Nanobody variants against the PCI domain of eIF3 subunit M

The binder, a nanobody, covers a patch of helices and loops where a phenylalanine lies among charged side chains. This surface belongs to the PCI domain of eukaryotic translation initiation factor 3 subunit M from Drosophila erecta. All structures and binding outcomes here are computed predictions, not measurements.

Target sequence: LSSKVMIELLGTYTADNACVAREDAMKCIVTALADPNTFLLDPLLALKPVRFLEGDLIHDLLSIFVSEKLPAYVQFYEDHREFVNSQGLNHEQNMKKMRLLTFMQLAESSPEMTFETLTKELQINEDEVEPFVIEVLKTKLVRARLDQANHKVHITSTMH

Starting binder sequence: EVQLLESGGGEVQPGGSLRLSCAASGSTSRLGPMSWYRQAPGKQREWVSTIAVRGFAEYAESVKGRFTISRDNAKNTLYLQMSSLRAEDTAVYYCARIEGRSDPISEPQEYWGQGTLVTVKP

Predicted complex (target, then binder):
């Protein structure tokens, strides 16, 4: 099932039956986290079946992707490696997605960022900055310009 | 396996208050959401309230504003504080943990207590 269909199904649950949708809610979260093209995850947190997962590790992981930055994900993986793997999630793909989500948070708060800031926040080497930014631009979620001479990225617009 | 034991039921005058408790034992390391249900004589069992591990709670319309669900995760205990009790609140109250279904047509796995009787006298 696509994540959109699963989200619509979860939205049909009411207060009296939302807790029995536990397996569907967990599957929806895993599918959304694993999907490389799904970046808007915060609507999931409002769904009652997802709210009833508060306290479960899968809910903590979703919350990290929605509102935290890369270091929080790295710490979660170190603490809960077996859990992440048991869900069929791939750590390297999670890192890639969390780097993108972290970049988008930084872009919303600053019109420019140094390569130094990006290497620290995204935990990448300086020679990885340009390829990373090119991949971010392909998403069309942000418009930016690489300034190689000054080792900076200039943010011109963001899609959220 | 989880065992659930309710307590705190009894007789009370209209307008009175009672606090129900549900002690969970057994495999309690990940209890998940927990619920209260009730069954009045001659009626079907009805949902009263559910609370998630971190406190998100929902209530049936008939009890909103009068009942408060809470939990103490360190003690594996669920509570229902009932106030402004009415004759229609007379029922056996059940603590429950209902796990989600594994597929669309299977029944959820259910753990129920034996119930505690609440009687609101005329």
């Amino acid at each position: 099932l696509s994540s959109k269909v699963m989200i619509e199904l979860l939205g049909t649950y009411t207060a009296d039956n939302a807790c029995v949708a536990r397996e569907d809610a967990m599957k929806c979260i895993v599918t959304a986290l694993a999907d490389p093209n799904t970046f808007l995850l915060d609507p999931l947190l409002a769904l009652k079946p997802v709210r009833f997962l508060e306290g479960d590790l899968i809910h903590d992981l979703l919350s990290i992707f929605v509102s935290e930055k890369l270091p929080a994900y790295v710490q979660f993986y170190e603490d809960h490696r077996e859990f992440v793997n048991s869900q069929g999630l791939n750590h390297e793909q999670n890192m890639k997605k969390m780097r993108l989500l972290t970049f988008m948070q930084l872009a919303e708060s600053s019109p420019e960022m140094t390569f130094e800031t990006l290497t620290k926040e995204l935990q990448i080497n300086e020679d990885e900055v340009e390829p990373f930014v090119i991949e971010v631009l392909k998403t069309k979620l942000v418009r930016a310009r690489l300034d190689q001479a000054n080792h900076k990225v200039h943010i011109t617009s963001t899609m959220h | 396996e989880v065992q659930l034991l309710e307590s705190g039921g009894g007789e009370v005058q209209p307008g009175g208050s009672l606090r129900l408790s549900c002690a969970a034992s057994g495999s309690t390391s990940r209890l998940g959401p927990m619920s209260w249900y009730r069954q009045a004589p001659g009626k079907q069992r009805e949902w009263v309230s559910t609370i998630a591990v971190r406190g998100f709670a929902e209530y049936a319309e008939s009890v909103k504003g009068r009942f408060t669900i809470s939990r103490d995760n360190a003690k594996n205990t669920l509570y229902l504080q009932m106030s402004s009790l009415r004759a229609e609140d007379t029922a056996v109250y059940y603590c429950a943990r209902i796990e989600g279904r594994s597929d669309p047509i299977s029944e959820p796995q259910e753990y129920w207590g034996q119930g505690t009787l609440v009687t609101v006298k005329p």

Numbering is sequential along each chain and follows no antibody scheme. In the starting design, the initial lead, binder residues Pro33, Thr50, Ala52, Phe56 and Glu58 gather around target Phe52. Binder Glu58 and Arg54 form salt bridges with target Lys48 and Asp60, respectively, and framework Trp47 rests on target Ala15 and Asp16. All mutations are in the binder.

1. There is reason to expect that R101Q+P108A leaves binding about the same. In CDR3, residue 101 only grazes target Glu23 as either arginine or glutamine, and residue 108 makes no lasting contact in either form. The starting design remains the current lead.

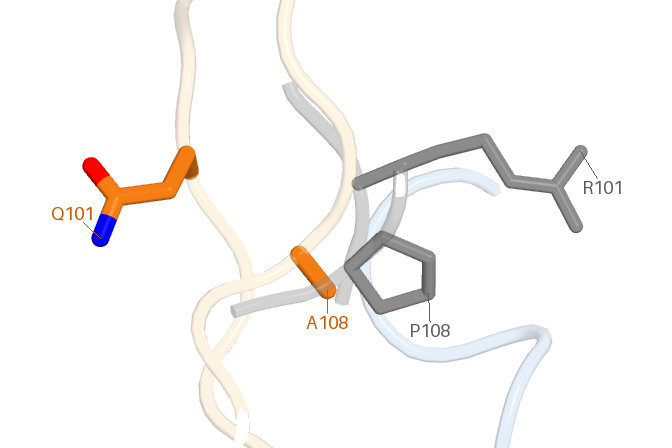
R101Q+P108A, with old side chains in gray overlaid on the new pose and new ones in orange; target residues, otherwise blue, are too distant to be drawn. Each close-up shows one of several predicted models, with close polar atoms joined by dashes; the description keeps to bonds found in a majority of the models.

2. From what the model says, S102R+P104G likely enhances binding greatly. In CDR3, residue 102 still has no stable contact, while Gly104, unlike the proline, brushes target Leu57, Phe83 and Gln87. The pose shifts: binder Arg30 gains a salt bridge to target Asp60 and a hydrogen bond to the target Gly55 backbone, the binder Arg54 backbone hydrogen-bonds to target Glu54, and binder Val53 leaves target Gly55. A more flexible loop may permit this, although the candidate does not separate the mutations. Both are carried forward.

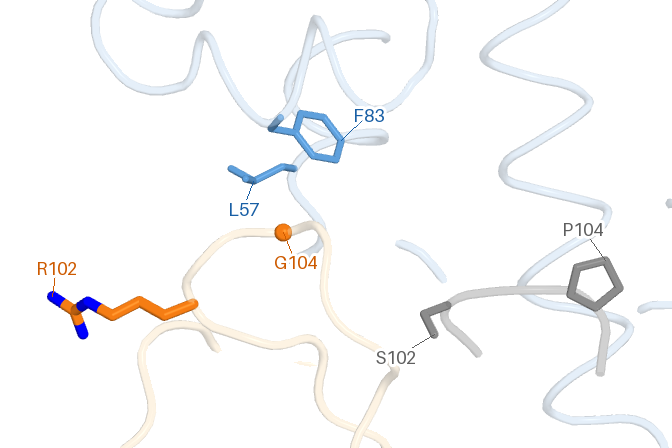
S102R+P104G near target Leu57 and Phe83, with the old binder overlaid on the new pose.

3. Once G100F is in the sequence, affinity is predicted to be higher. Gly100 in CDR3 has no steady partner, whereas phenylalanine lies against target Leu53, Gly55 and Asp56. The ring probably buries surface that glycine leaves uncovered. This candidate becomes the current lead.

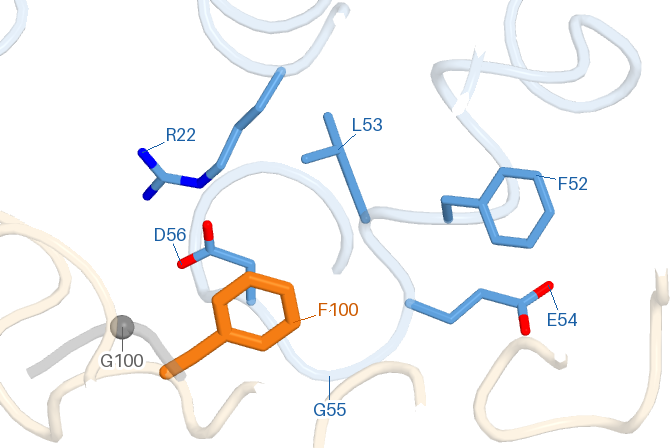
G100F with target Arg22 and the stretch from Phe52 to Asp56.

4. The P33A+I105L mutations sharply reduce predicted affinity. Residue 33 in CDR1 touches target Phe52 lightly either way. In CDR3, Ile105 meets target Glu82, Phe83 and Ser86, but leucine keeps only Glu82, and binder Phe100 loses target Leu53. Isoleucine's branching may fit this helix better, though losing the rigid proline could also matter. Neither mutation is kept.

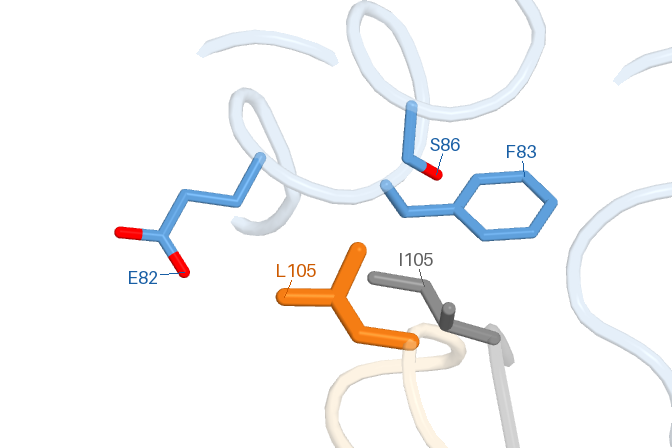
I105L beside target Glu82, Phe83 and Ser86.

5. The V53N+P108E candidate is predicted to perform far worse than the current lead. Residue 53 in CDR2 stays against target Glu54. Pro108 in CDR3 now rests on target Arg22; glutamate forms a salt bridge with that arginine but also approaches target Asp56. Repulsion between the acids may outweigh the bridge, though V53N could contribute. The lead stands.

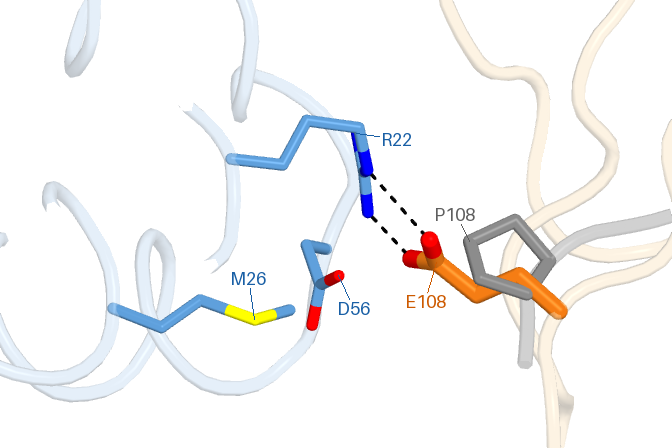
P108E with target Arg22, Met26 and Asp56.

6. There is reason to expect that F100H makes binding much weaker. Histidine contacts and hydrogen-bonds to target Asp56 but gives up the phenylalanine's contacts with target Leu53 and Gly55. Nonpolar coverage appears to be worth more here than a polar bond, and Phe100 stays.

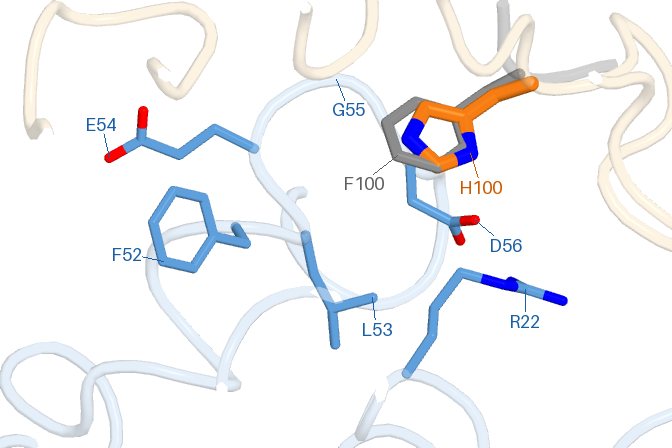
F100H with target Arg22 and Phe52 through Asp56.

7. According to the model, E58F likely diminishes binding severely. Glu58 in CDR2 lies against target Ala15, Lys48 and Phe52 and pairs with the lysine's charge. The candidate cannot be placed reliably, so the cause is inferred: phenylalanine adds bulk and cannot form that salt bridge. Glu58 is retained.

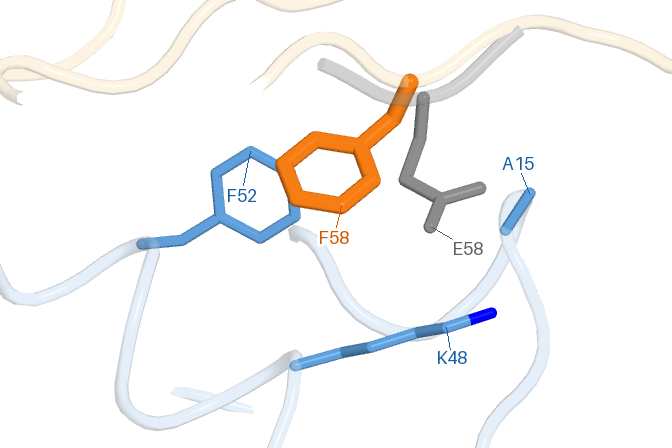
E58F overlaid on the earlier pose, with target Ala15, Lys48 and Phe52.

8. With T50F+F100Y in the sequence, affinity is expected to be much lower. In the current lead, Thr50 in CDR2 sits against target Cys19 and Phe52, and Phe100 covers target Leu53, Gly55 and Asp56. A ring at 50 or a hydroxyl at 100 might crowd these sites, but no dependable pose emerges to distinguish them. Both are dropped.

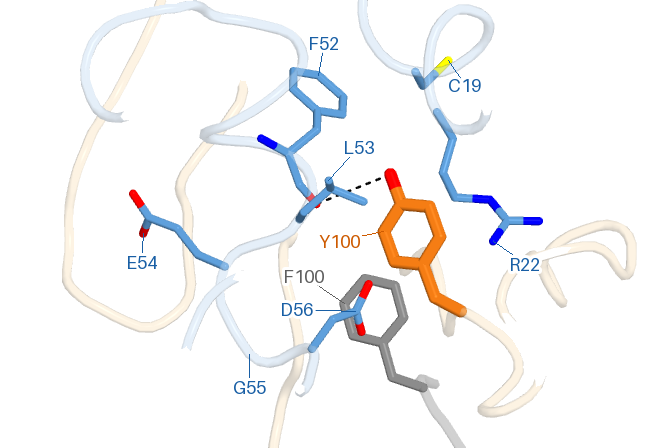
F100Y with target Cys19, Arg22 and Phe52 through Asp56.

9. The D103Y mutation greatly reduces computed affinity. Asp103 in CDR3 only skims target Leu57 and Phe83, and the candidate's placement is uncertain. These faint contacts do not explain so large a loss. The lead is unchanged.

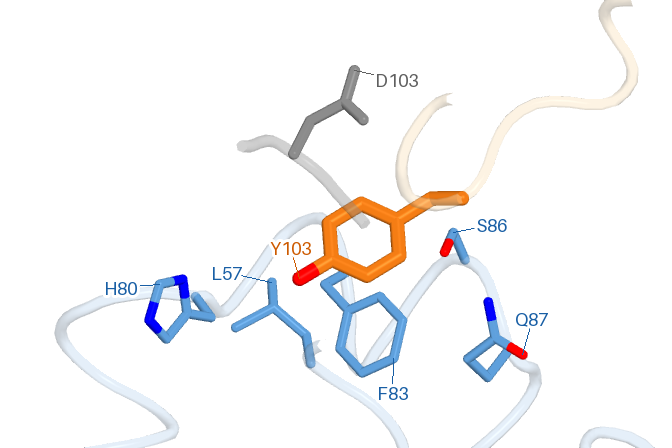
D103Y overlaid on the earlier pose, with target Leu57, His80, Phe83, Ser86 and Gln87.

10. In the model, the R30F+T50L candidate performs far worse than the current lead. Arg30 in CDR1 lies along target Leu57 and bonds to target Asp60 and the Gly55 backbone, polar links that a phenyl ring cannot supply. Leucine at 50 adds bulk where threonine meets target Cys19 and Phe52. Either change could be responsible, the pose is unresolved, and neither is kept.

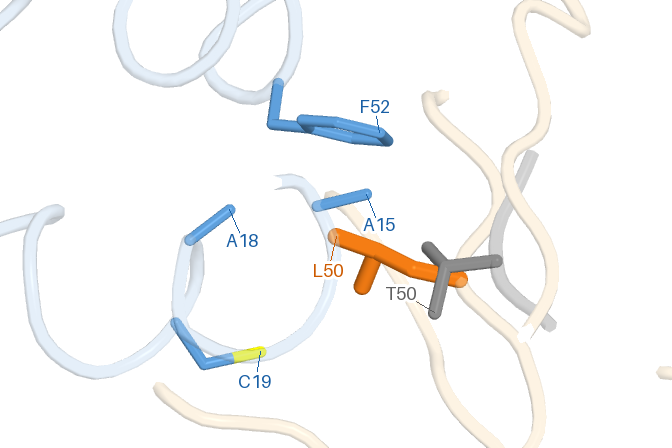
T50L with target Ala15, Ala18, Cys19 and Phe52.

11. There is reason to expect that L31P makes binding stronger. This CDR1 residue only brushes target Glu54 and Gly55, before and after. Elsewhere, binder Pro33 settles onto target Phe52, while binder Trp47 loses target Asp16. Proline may act indirectly, holding CDR1 in a favorable shape. This candidate becomes the current lead.

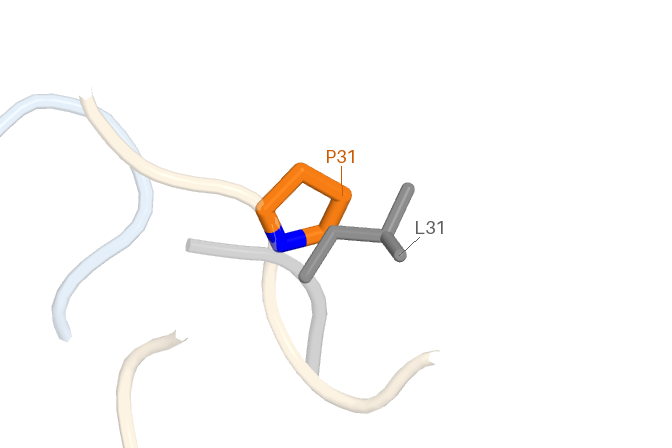
L31P, with no target residue near enough to be drawn.

12. From what the model says, G104P likely diminishes binding greatly. Gly104 lightly touches target Asp56, Leu57, Phe83 and Gln87, and restoring proline leaves no trustworthy pose. Because binder Arg102 is still present, the glycine itself seems important, perhaps for backbone angles that proline cannot adopt. Gly104 stays.

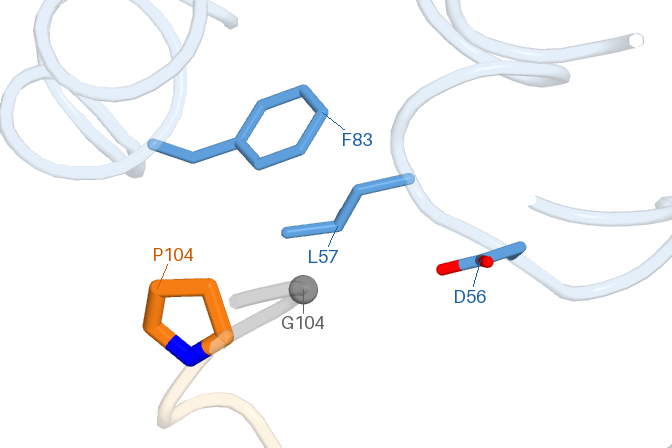
G104P overlaid on the earlier pose, with target Asp56, Leu57 and Phe83.

13. Once S35D+F56N is in the sequence, predicted affinity is much lower. Ser35 in CDR1 has no persistent target contact, whereas Phe56 in CDR2 lies across target Lys48, Arg51 and Phe52. Asparagine probably cannot replace that broad surface, and aspartate at 35 might disturb the nanobody itself. The candidate has no reliable pose and is set aside.

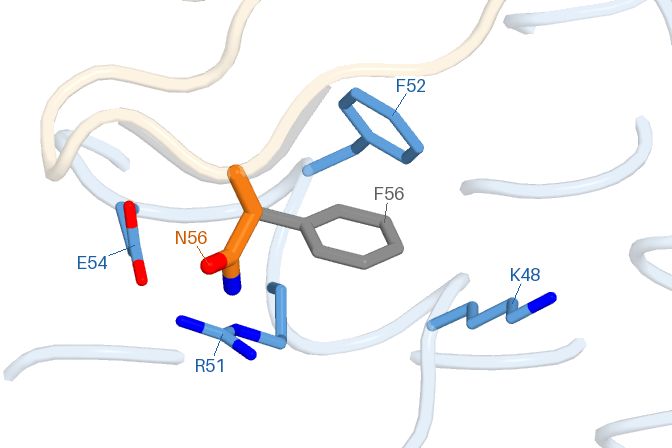
F56N overlaid on the earlier pose, with target Lys48, Arg51, Phe52 and Glu54.

14. The G104R mutation strongly reduces modelled affinity. Glycine's light contacts around target Leu57 and Phe83 give way to an uncertain placement, even though target Asp56 offers an opposite charge nearby. Together with G104P, this suggests that the position needs glycine's small size or flexibility. The lead stands.

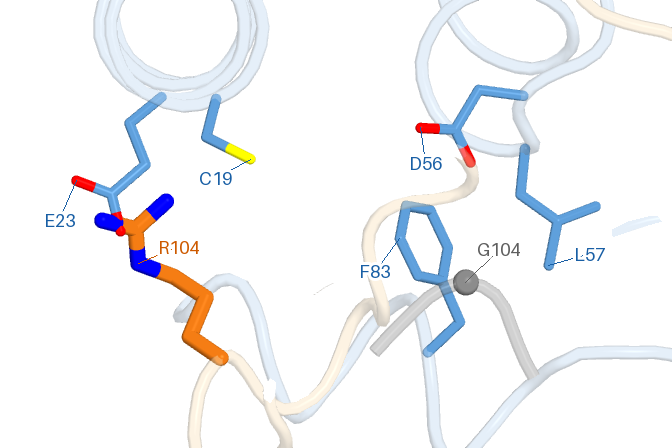
G104R overlaid on the earlier pose, with target Cys19, Glu23, Asp56, Leu57 and Phe83.

15. The F100R+P108D candidate is expected to perform far worse than the current lead. Arg100 forms a salt bridge with target Asp56 but lies against target Arg22 and loses target Leu53 and Gly55. Asp108 replaces proline's packing against Arg22 with a salt bridge, but sits near Asp56. Binder Trp47 gains target Cys19, and binder Pro33 loses target Phe52. Each new charge meets a like charge as well as a partner, which probably undercuts the pairing. Neither is kept.

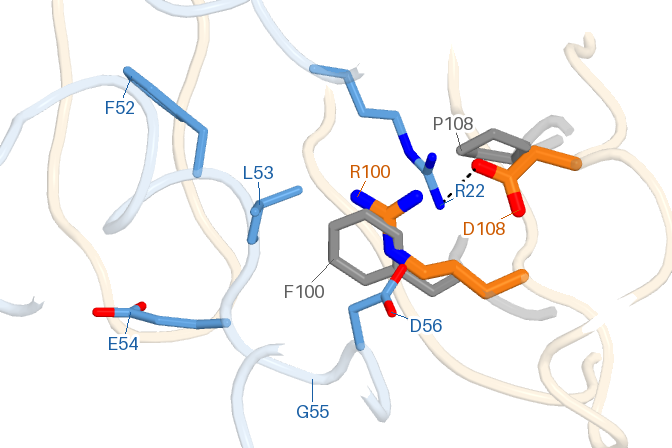
F100R+P108D with target Arg22 and Phe52 through Asp56.

16. There is reason to expect that F100S+I105L makes binding weaker. Ser100 trades the ring's packing for hydrogen bonds to target Arg22 and Asp56. Leu105 merely grazes target Glu82, Phe83 and Ser86, whereas isoleucine rests on the latter two. Binder Trp47 and Thr50 gain target Asp16 and Cys19, respectively, while binder Pro33 loses target Phe52. Lost packing at either mutated site may explain the decline, and the lead is retained.

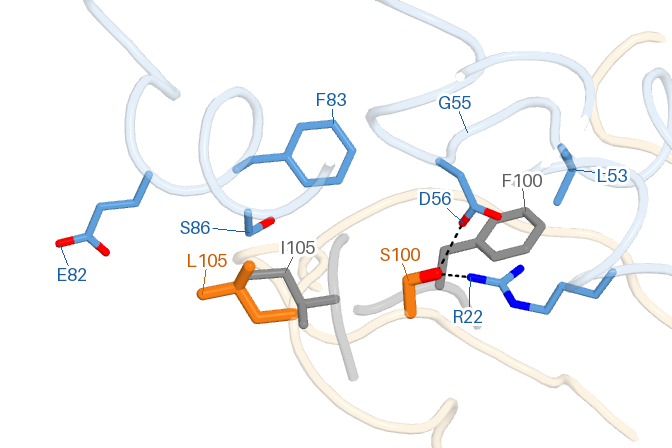
F100S+I105L with target Arg22, Leu53, Gly55, Asp56, Glu82, Phe83 and Ser86.

The best design overall is candidate 11, which carries L31P+G100F+S102R+P104G. Its interface is modelled with confidence, and it is predicted to bind far better than the starting design.

Final binder sequence: EVQLLESGGGEVQPGGSLRLSCAASGSTSRPGPMSWYRQAPGKQREWVSTIAVRGFAEYAESVKGRFTISRDNAKNTLYLQMSSLRAEDTAVYYCARIEFRRDGISEPQEYWGQGTLVTVKP

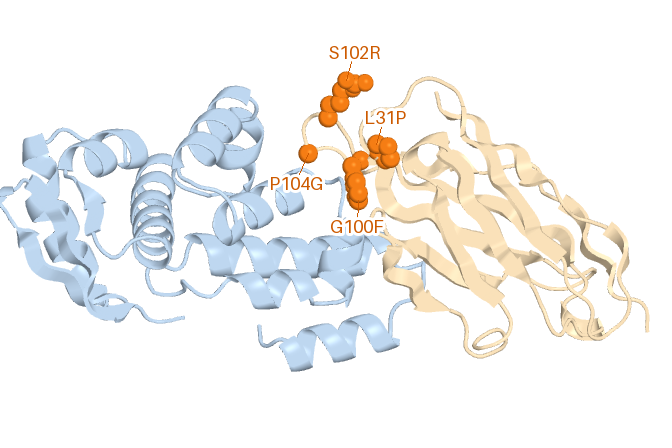
The whole final complex, with the target pale blue, the binder pale orange and side chains that differ from the start as orange spheres.

The predictions favor a binder that surrounds target Phe52 with compact side chains at 33, 50 and 52 and an aromatic ring at 56. Charged residues flank this core: binder Glu58 pairs with target Lys48, and binder Arg30 with target Asp60. In CDR3 they favor nonpolar packing, with Phe100 on target Leu53, Gly55 and Asp56, Ile105 on target Phe83 and Ser86, and Pro108 on target Arg22. Binder Pro31 and Gly104 appear to help through loop shape. The preferences at 31, 58, 100, 103 and 104 rest on single mutations; the others are inferred from contacts or paired changes.

The predictions disfavor replacing binder Asp103 or Gly104, enlarging residue 50, removing the flanking salt bridges, and trading the rings at 56 or 100 for polar groups. They also argue against new charges near target Arg22 and Asp56, where a side chain attracted by one is likely to be repelled by the other.